Engineer: The target is a DUF4142 domain-containing protein.

Target sequence: MVKEFRKTIYMMLKTLLFSSALLCGAFAQAQTDTTGKSPVRTLSYQEYNAYLKGQASTDMAMVAEMNHYPMPDKVLKLSNQLNLSPVQIKKITDINTQMQRRRVQIGGSVIANEKMLDSLFRTRKMSDGNLIFYTNRHGLYQGELKNAILQACLATEKLLSQQQIAKFEALQKK

Starting minibinder: GVDFTVEQISQLYDIFAQAYRYANPGDDSKEALDRAFDRFMREGKKSGDPEAFADFFMRYFDQ

Predicted structure:
Amino acid sequence: MVKEFRKTIYMMLKTLLFSSALLCGAFAQAQTDTTGKSPVRTLSYQEYNAYLKGQASTDMAMVAEMNHYPMPDKVLKLSNQLNLSPVQIKKITDINTQMQRRRVQIGGSVIANEKMLDSLFRTRKMSDGNLIFYTNRHGLYQGELKNAILQACLATEKLLSQQQIAKFEALQKK
Amino acid sequence: GVDFTVEQISQLYDIFAQAYRYANPGDDSKEALDRAFDRFMREGKKSGDPEAFADFFMRYFDQ
Repeated sequence: MVKEFRKTIYMMLKTLLFSSALLCGAFAQAQTDTTGKSPVRTLSYQEYNAYLKGQASTDMAMVAEMNHYPMPDKVLKLSNQLNLSPVQIKKITDINTQMQRRRVQIGGSVIANEKMLDSLFRTRKMSDGNLIFYTNRHGLYQGELKNAILQACLATEKLLSQQQIAKFEALQKK
Repeated sequence: GVDFTVEQISQLYDIFAQAYRYANPGDDSKEALDRAFDRFMREGKKSGDPEAFADFFMRYFDQ
């Protein structure tokens, strides 16, 4: 048992430390459509990709950032300059990963909701009830996007010292 | 010394936590784990190369 567990730990450690970057290529998404069209006719290519990749509504963070609650992804980019401890790095990485996972999931729901709106209007099957339903869901998803972002900012602030936050903001001004 | 990316540090925490829980059964204190990890990494970063770090890691839990 101890010998087997020790070997498992050692193998994981060796894999982490000595793997060449597992796949060093970013999967560059070949853009087969250069006209700015998206698979959803009512979204621009930029809007569609932003929702798909969890990058939509970057201004939703402003109310937190202006009040000294920094975005986790921006903090991680400055981890060395801020002298983040290993535990701070781990916890903020988890916050950022969870935020991005939620934004991708919610972005997919926004896209699906837009497809339903387009389909119902295009086929002349829209009703007052369906219109209320899908427009209310749109608002729900925008609120969920904002919550995903603001929750991450709130959690990140709890993990940083005031000196680290002040230094972060000084570095952002440049 | 050995420099780690933020992703490597996050993954090292997960490996360290598994070993820590095995070595300290019944210890639920996440604060104790976190303090141990920060102390461990402070010493481990002094290793001359990744192989030396791996040896340090294994010896840390052998006692």

Analyst: All structures and outcomes here come from comparing computed predictions, not from measurement.

Engineer: Should Y13E+F57W in the binder be avoided?

Analyst: Yes, predicted binding drops sharply. In the parent sequence, Tyr13 rests against target Lys90, and Phe57 against target Ile9 and Leu13. The variant has no reliable placement. Losing one ring or enlarging the other could be responsible.

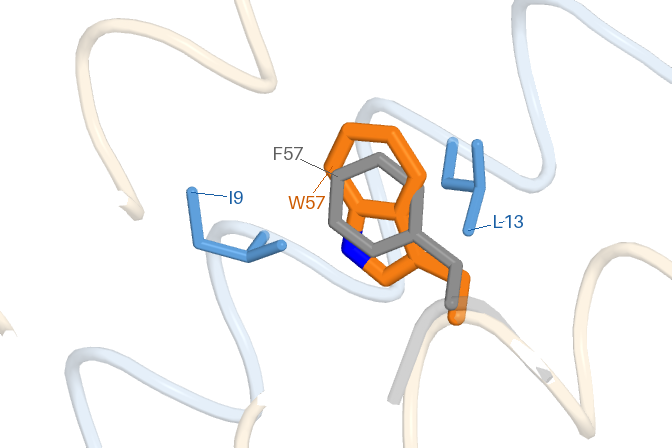
F57W overlaid on the parent pose near target Ile9 and Leu13, with the old side chain gray, the new one orange and target residues blue. Here and below, any dashes link polar atoms that lie close in one sampled model; the text counts only contacts that most of the models share.

Engineer: How would you classify I9V+Q11E+Y13L+D34N: affinity-enhancing, affinity-reducing or neutral?

Analyst: Strongly affinity-reducing in the prediction, with no dependable complex. Binder Ile9 normally meets target Pro86 and Ile89, Gln11 meets target Leu16, and Tyr13 target Lys90. Neutralizing binder Asp34 also rules out its salt bridge to target Lys91, though no single mutation can be blamed.

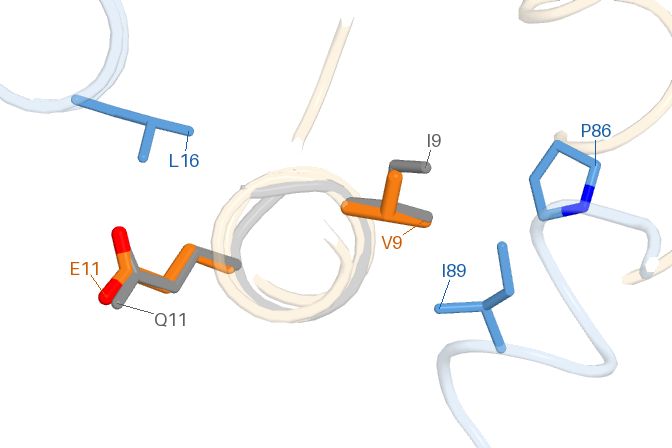
Q11E and I9V overlaid on the parent pose, with target Leu16, Pro86 and Ile89.

Engineer: Would F4Y+D38E+E51Q+F57Q make the binder better?

Analyst: Probably not; it looks far worse, and its position is uncertain. Binder Asp38 hydrogen-bonds to target Ser85 and the Val87 backbone, a geometry that the longer glutamate may not fit. Glutamine at binder position 57 also replaces a hydrophobic contact with a polar group.

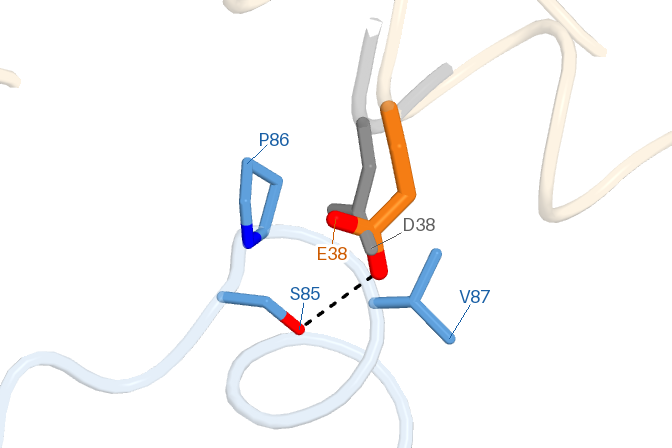
D38E with target Ser85, Pro86 and Val87.

Engineer: Is M41T+F53E expected to enhance or reduce affinity?

Analyst: It is expected to reduce it greatly, and no trustworthy pose emerges. In the parent sequence, Met41 covers target Pro86 and Phe53 touches target Leu17. A short polar side chain and a charged one plausibly suit those nonpolar surfaces poorly.

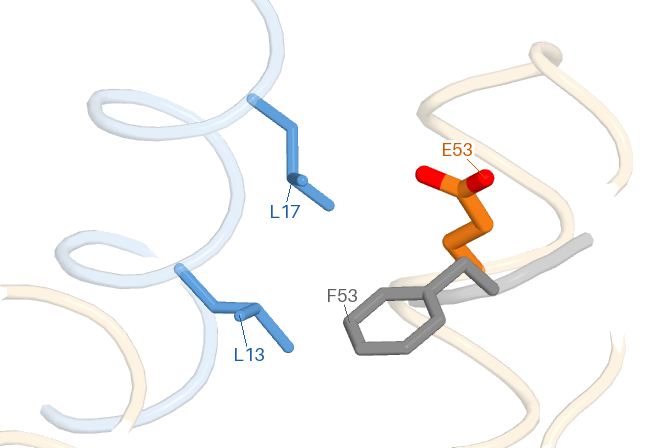
F53E with target Leu13 and Leu17.

Engineer: What is the expected binding outcome of I9T+I15L?

Analyst: Probably unchanged binding. Binder Thr9, branched like isoleucine, still meets target Pro86 and Ile89. Binder Leu15 keeps target Ile9 and Met12 while trading Leu16 for Leu13, and binder Ser10 stops packing against target Lys90. The pair seems tolerated but is not carried forward.

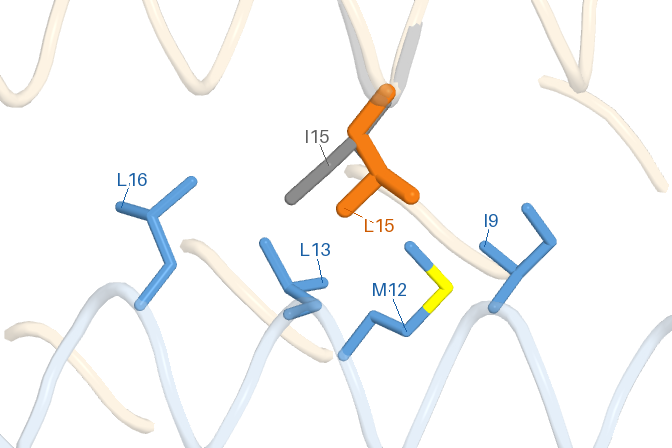
I15L with target Ile9, Met12, Leu13 and Leu16.

Engineer: Would V6P+A54M be preferred over the parent sequence?

Analyst: Yes, it is predicted to bind better. Binder Ala54 reaches only target Leu13, whereas the long, flexible methionine spreads across Tyr10, Leu13, Lys14, Leu17 and Phe18. Binder Pro6 keeps target Ile89 and adds Leu76. Elsewhere, binder Ser10 gains a hydrogen bond to target Lys90, while binder Phe53 leaves target Leu17. Fuller coverage of the hydrophobic target helix may explain the gain, but neither mutation is tested alone. Both join the parent sequence.

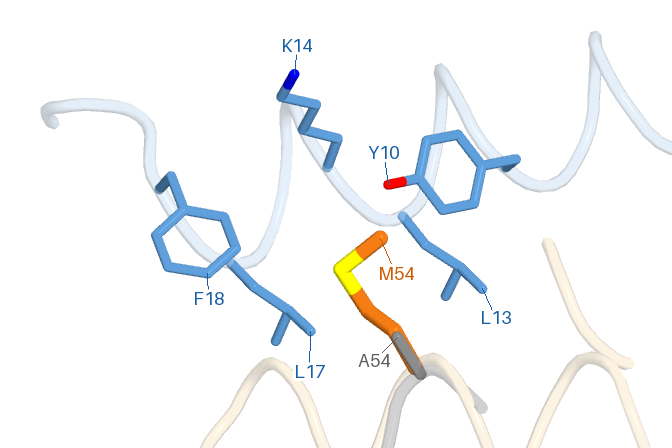
A54M with target Tyr10, Leu13, Lys14, Leu17 and Phe18.

Engineer: Should S10F+M54P be avoided?

Analyst: Yes, modelled binding falls steeply, leaving no credible pose. Phenylalanine cannot make binder Ser10's hydrogen bonds to target Lys90 and Asp94. Proline gives up binder Met54's broad reach and, lacking a backbone amide hydrogen, may disrupt the third helix.

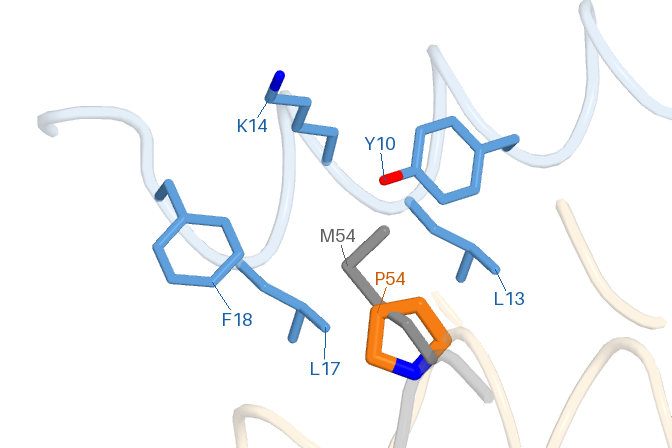
M54P overlaid on the parent pose, with target Tyr10, Leu13, Lys14, Leu17 and Phe18.

Engineer: How would you classify P6M+Y22F+M54F+F57Y?

Analyst: As strongly affinity-reducing, by prediction. It alters binder contacts with target Leu76 and Ile89, with Met1 and Phe5, and along the target helix around Leu13. Rigid Phe54 or the hydroxyl of Tyr57 on the binder might fit that helix badly, but without a settled pose this is conjecture.

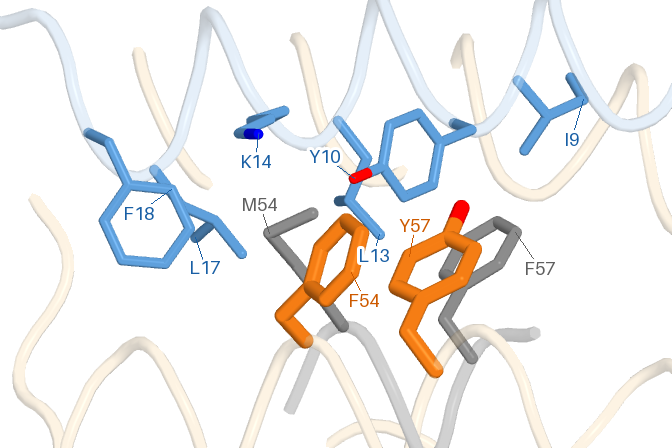
M54F and F57Y with target Ile9, Tyr10, Leu13, Lys14, Leu17 and Phe18.

Engineer: Would E7Q+L12F+D34S+F57Y improve the binder?

Analyst: Probably not; it looks much worse. Binder Ser34 keeps target Val87 but loses the salt bridge to Lys91, and binder Tyr57 keeps target Leu13 but loses Ile9. Binder Phe12 adds target Leu17, apparently too little to compensate. Binder position 7 has little contact either way.

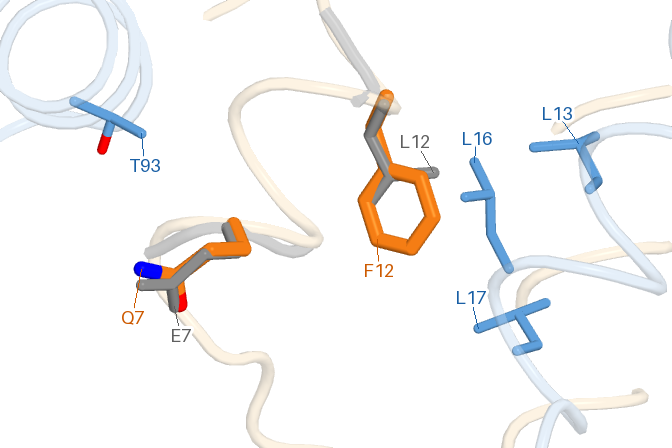
L12F and E7Q with target Leu13, Leu16, Leu17 and Thr93.

Engineer: Is D34S+M41Q expected to enhance or reduce affinity?

Analyst: A large reduction is expected, with no convincing bound arrangement. Serine again removes the charge that pairs with target Lys91, while glutamine puts an amide where binder Met41 covers target Pro86. Both could loosen the hold on the same target region.

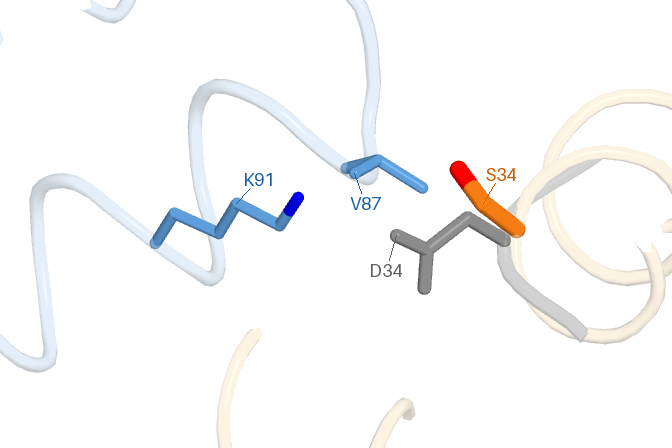
D34S overlaid on the parent pose, with target Val87 and Lys91.

Engineer: What outcome is expected for Q8Y+Q18T?

Analyst: Probably diminished binding. Binder Tyr8 meets target Leu16 as glutamine does, and binder Thr18 turns a glancing approach into contact with target Phe5 and Ile9. Target Leu17 loses binder Phe4 and Pro50 but gains Phe53. These mixed changes don't clearly explain the decline.

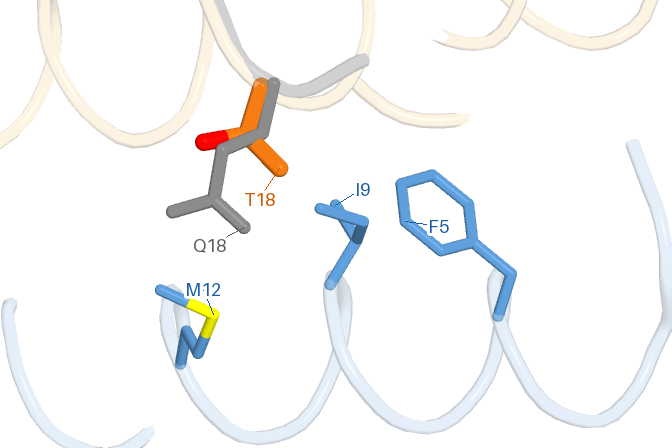
Q18T with target Phe5, Ile9 and Met12.

Engineer: Would S10G+Y13W+D14E+D62R be preferred over the parent sequence?

Analyst: No, the parent is predicted to bind far better. Binder Trp13 and Glu14 preserve the packing and salt bridge at target Lys90. However, binder Gly10 loses serine's hydrogen bonds, and D62R replaces a salt bridge to target Arg6 with a like charge. Those losses are the likelier causes.

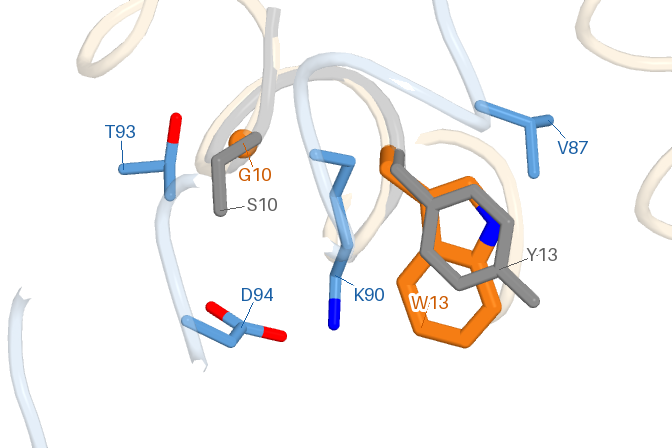
S10G and Y13W with target Val87, Lys90, Thr93 and Asp94.

Engineer: Should F4I+Y22F+K30R+D38Y be avoided?

Analyst: Yes, computed binding drops heavily, and the binder cannot be placed reliably. Its compact Asp38 accepts a hydrogen bond from the target Val87 backbone at the start of a helix. Tyrosine may be too bulky there, although the other mutations could contribute.

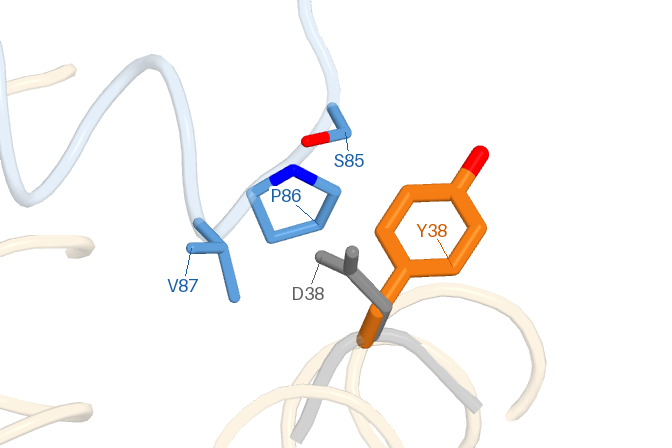
D38Y overlaid on the parent pose, with target Ser85, Pro86 and Val87.

Engineer: How would you classify Y13E+D38F?

Analyst: Predicted to be strongly affinity-reducing, with the pose unresolved. Phenylalanine's side chain cannot accept that backbone hydrogen bond. Glutamate could in principle pair with target Lys90, but it sacrifices the binder ring that lies against this lysine.

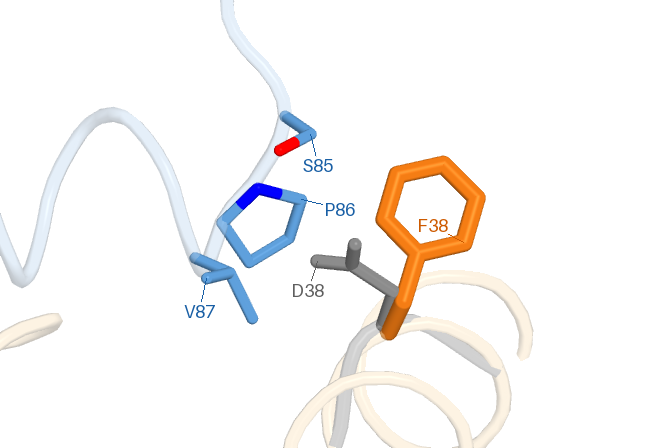
D38F overlaid on the parent pose, with target Ser85, Pro86 and Val87.

Engineer: Would Q8S+L12A+D14R+E51I make the binder better?

Analyst: Probably not; it looks far worse and yields no reliable complex. Shortening binder Gln8 and Leu12 likely uncovers target Leu16. D14R also reverses the charge that forms a salt bridge with target Lys90, inviting repulsion.

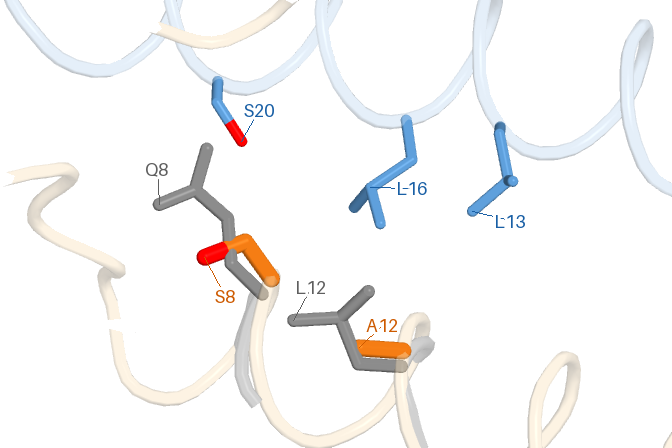
Q8S and L12A with target Leu13, Leu16 and Ser20.

Engineer: Is L12I+Y22E+R42A+P50A expected to enhance or reduce affinity?

Analyst: It is expected to enhance it. Binder Ile12 retains target Leu16, and binder Ala50 retains target Leu17 and Phe18. Binder Glu22 keeps target Phe5 but drops Met1, binder Gln8 leaves target Leu16, and position 42 has no consistent contact before or after. The contacts don't explain the gain. A more negative binder might suit this lysine-rich target, but that is an inference. All four mutations enter the parent sequence.

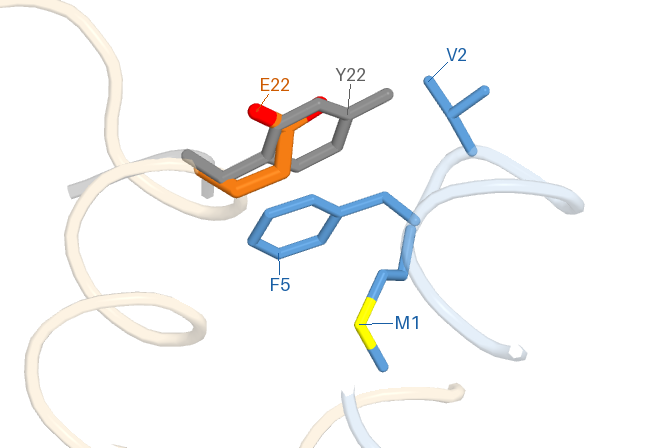
Y22E with target Met1, Val2 and Phe5.

Engineer: What is the expected outcome of I12L+E22Y+D38N+K45Q?

Analyst: Probably greatly diminished binding. The reversions at binder positions 12 and 22 make their earlier contacts, but the binder shifts. Its residue 38 leaves target Ser85 and Val87 for Ile132 and Asn136, and its Gln45 meets target Phe133. Binder Pro6 and Ile9 both lose target Ile89. The new contacts appear to be a poor substitute.

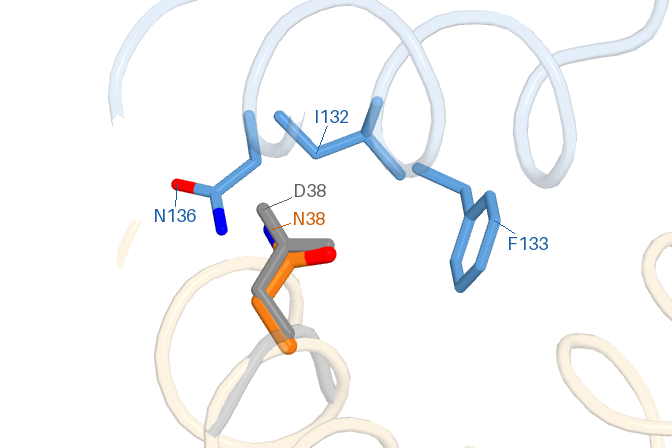
D38N with target Ile132, Phe133 and Asn136, the parent binder overlaid on the variant's pose.

Engineer: Would D38N+F56Y be preferred over the parent sequence?

Analyst: No, the parent is predicted to bind better. Binder Asn38 keeps the hydrogen bond to the target Val87 backbone but loses the one to Ser85. Binder position 56 makes no lasting target contact with either ring. This suggests that aspartate's charge matters, as fits the partially positive start of a helix, though F56Y could act indirectly.

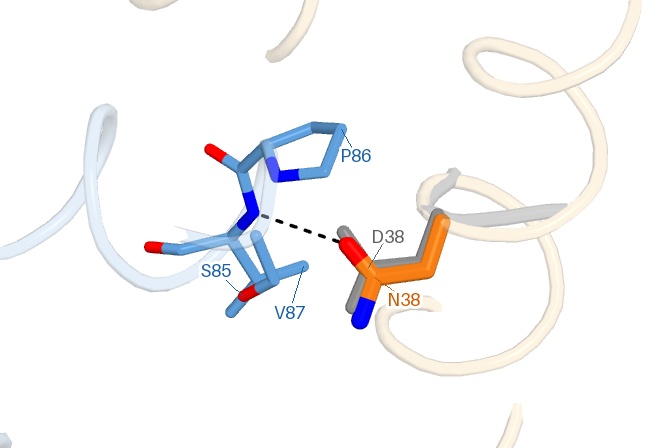
D38N with target Ser85, Pro86 and Val87.

Engineer: Should S10A+F37M be avoided?

Analyst: Yes, predicted binding drops. Binder Ala10 still touches target Lys90 and Thr93 but has no hydroxyl to bond with the lysine. Binder Met37 keeps target Val87 while losing Pro86, and binder Pro6 slips off target Ile89. Either mutation could account for the loss.

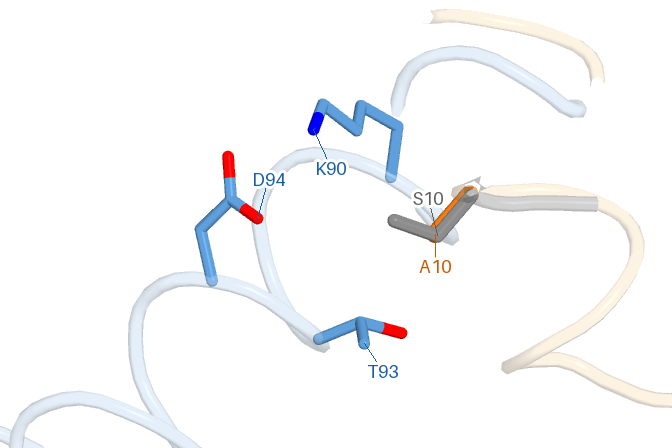
S10A with target Lys90, Thr93 and Asp94.

Engineer: Which design comes out best overall?

Analyst: The one carrying V6P+L12I+Y22E+R42A+P50A+A54M. It is predicted to bind better than the start, with a confidently modelled interface.

Final sequence: GVDFTPEQISQIYDIFAQAYREANPGDDSKEALDRAFDRFMAEGKKSGDAEAFMDFFMRYFDQ

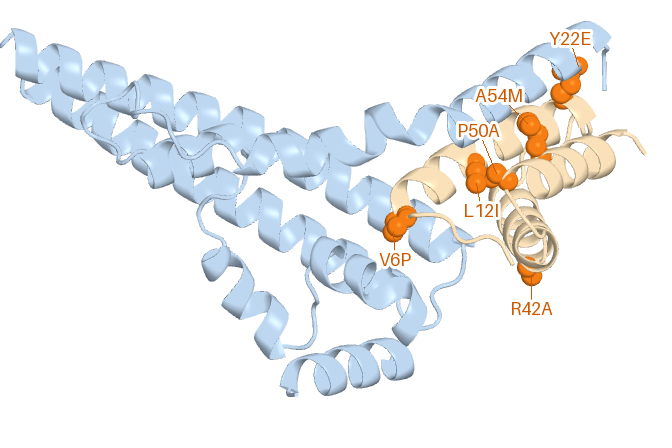
The final complex, with the target pale blue, the binder pale orange and side chains that differ from the start as orange spheres.

Engineer: What does this target want from a binder?

Analyst: The predictions favor covering two surfaces. Along the target's helix from Phe5 to Phe18, they favor nonpolar binder side chains: Ile12, Ile15, Phe57, Met58 and a long, flexible Met54. Acidic binder Asp62 pairs with target Arg6 at the edge.

Around target Ser85 to Asp94, they favor packing from binder Pro6, Ile9, Tyr13, Phe37 and Met41, together with specific polar partners. Binder Ser10 and Asp14 engage target Lys90, binder Asp34 pairs with target Lys91, and the binder's short, charged Asp38 bonds to target Ser85 and the Val87 backbone.

They disfavor replacing binder Ser10, Asp34, Asp38 or Phe57, reversing the salt-bridge charges, or putting proline at position 54. Every variant combines mutations, so each preference for a single position remains an inference.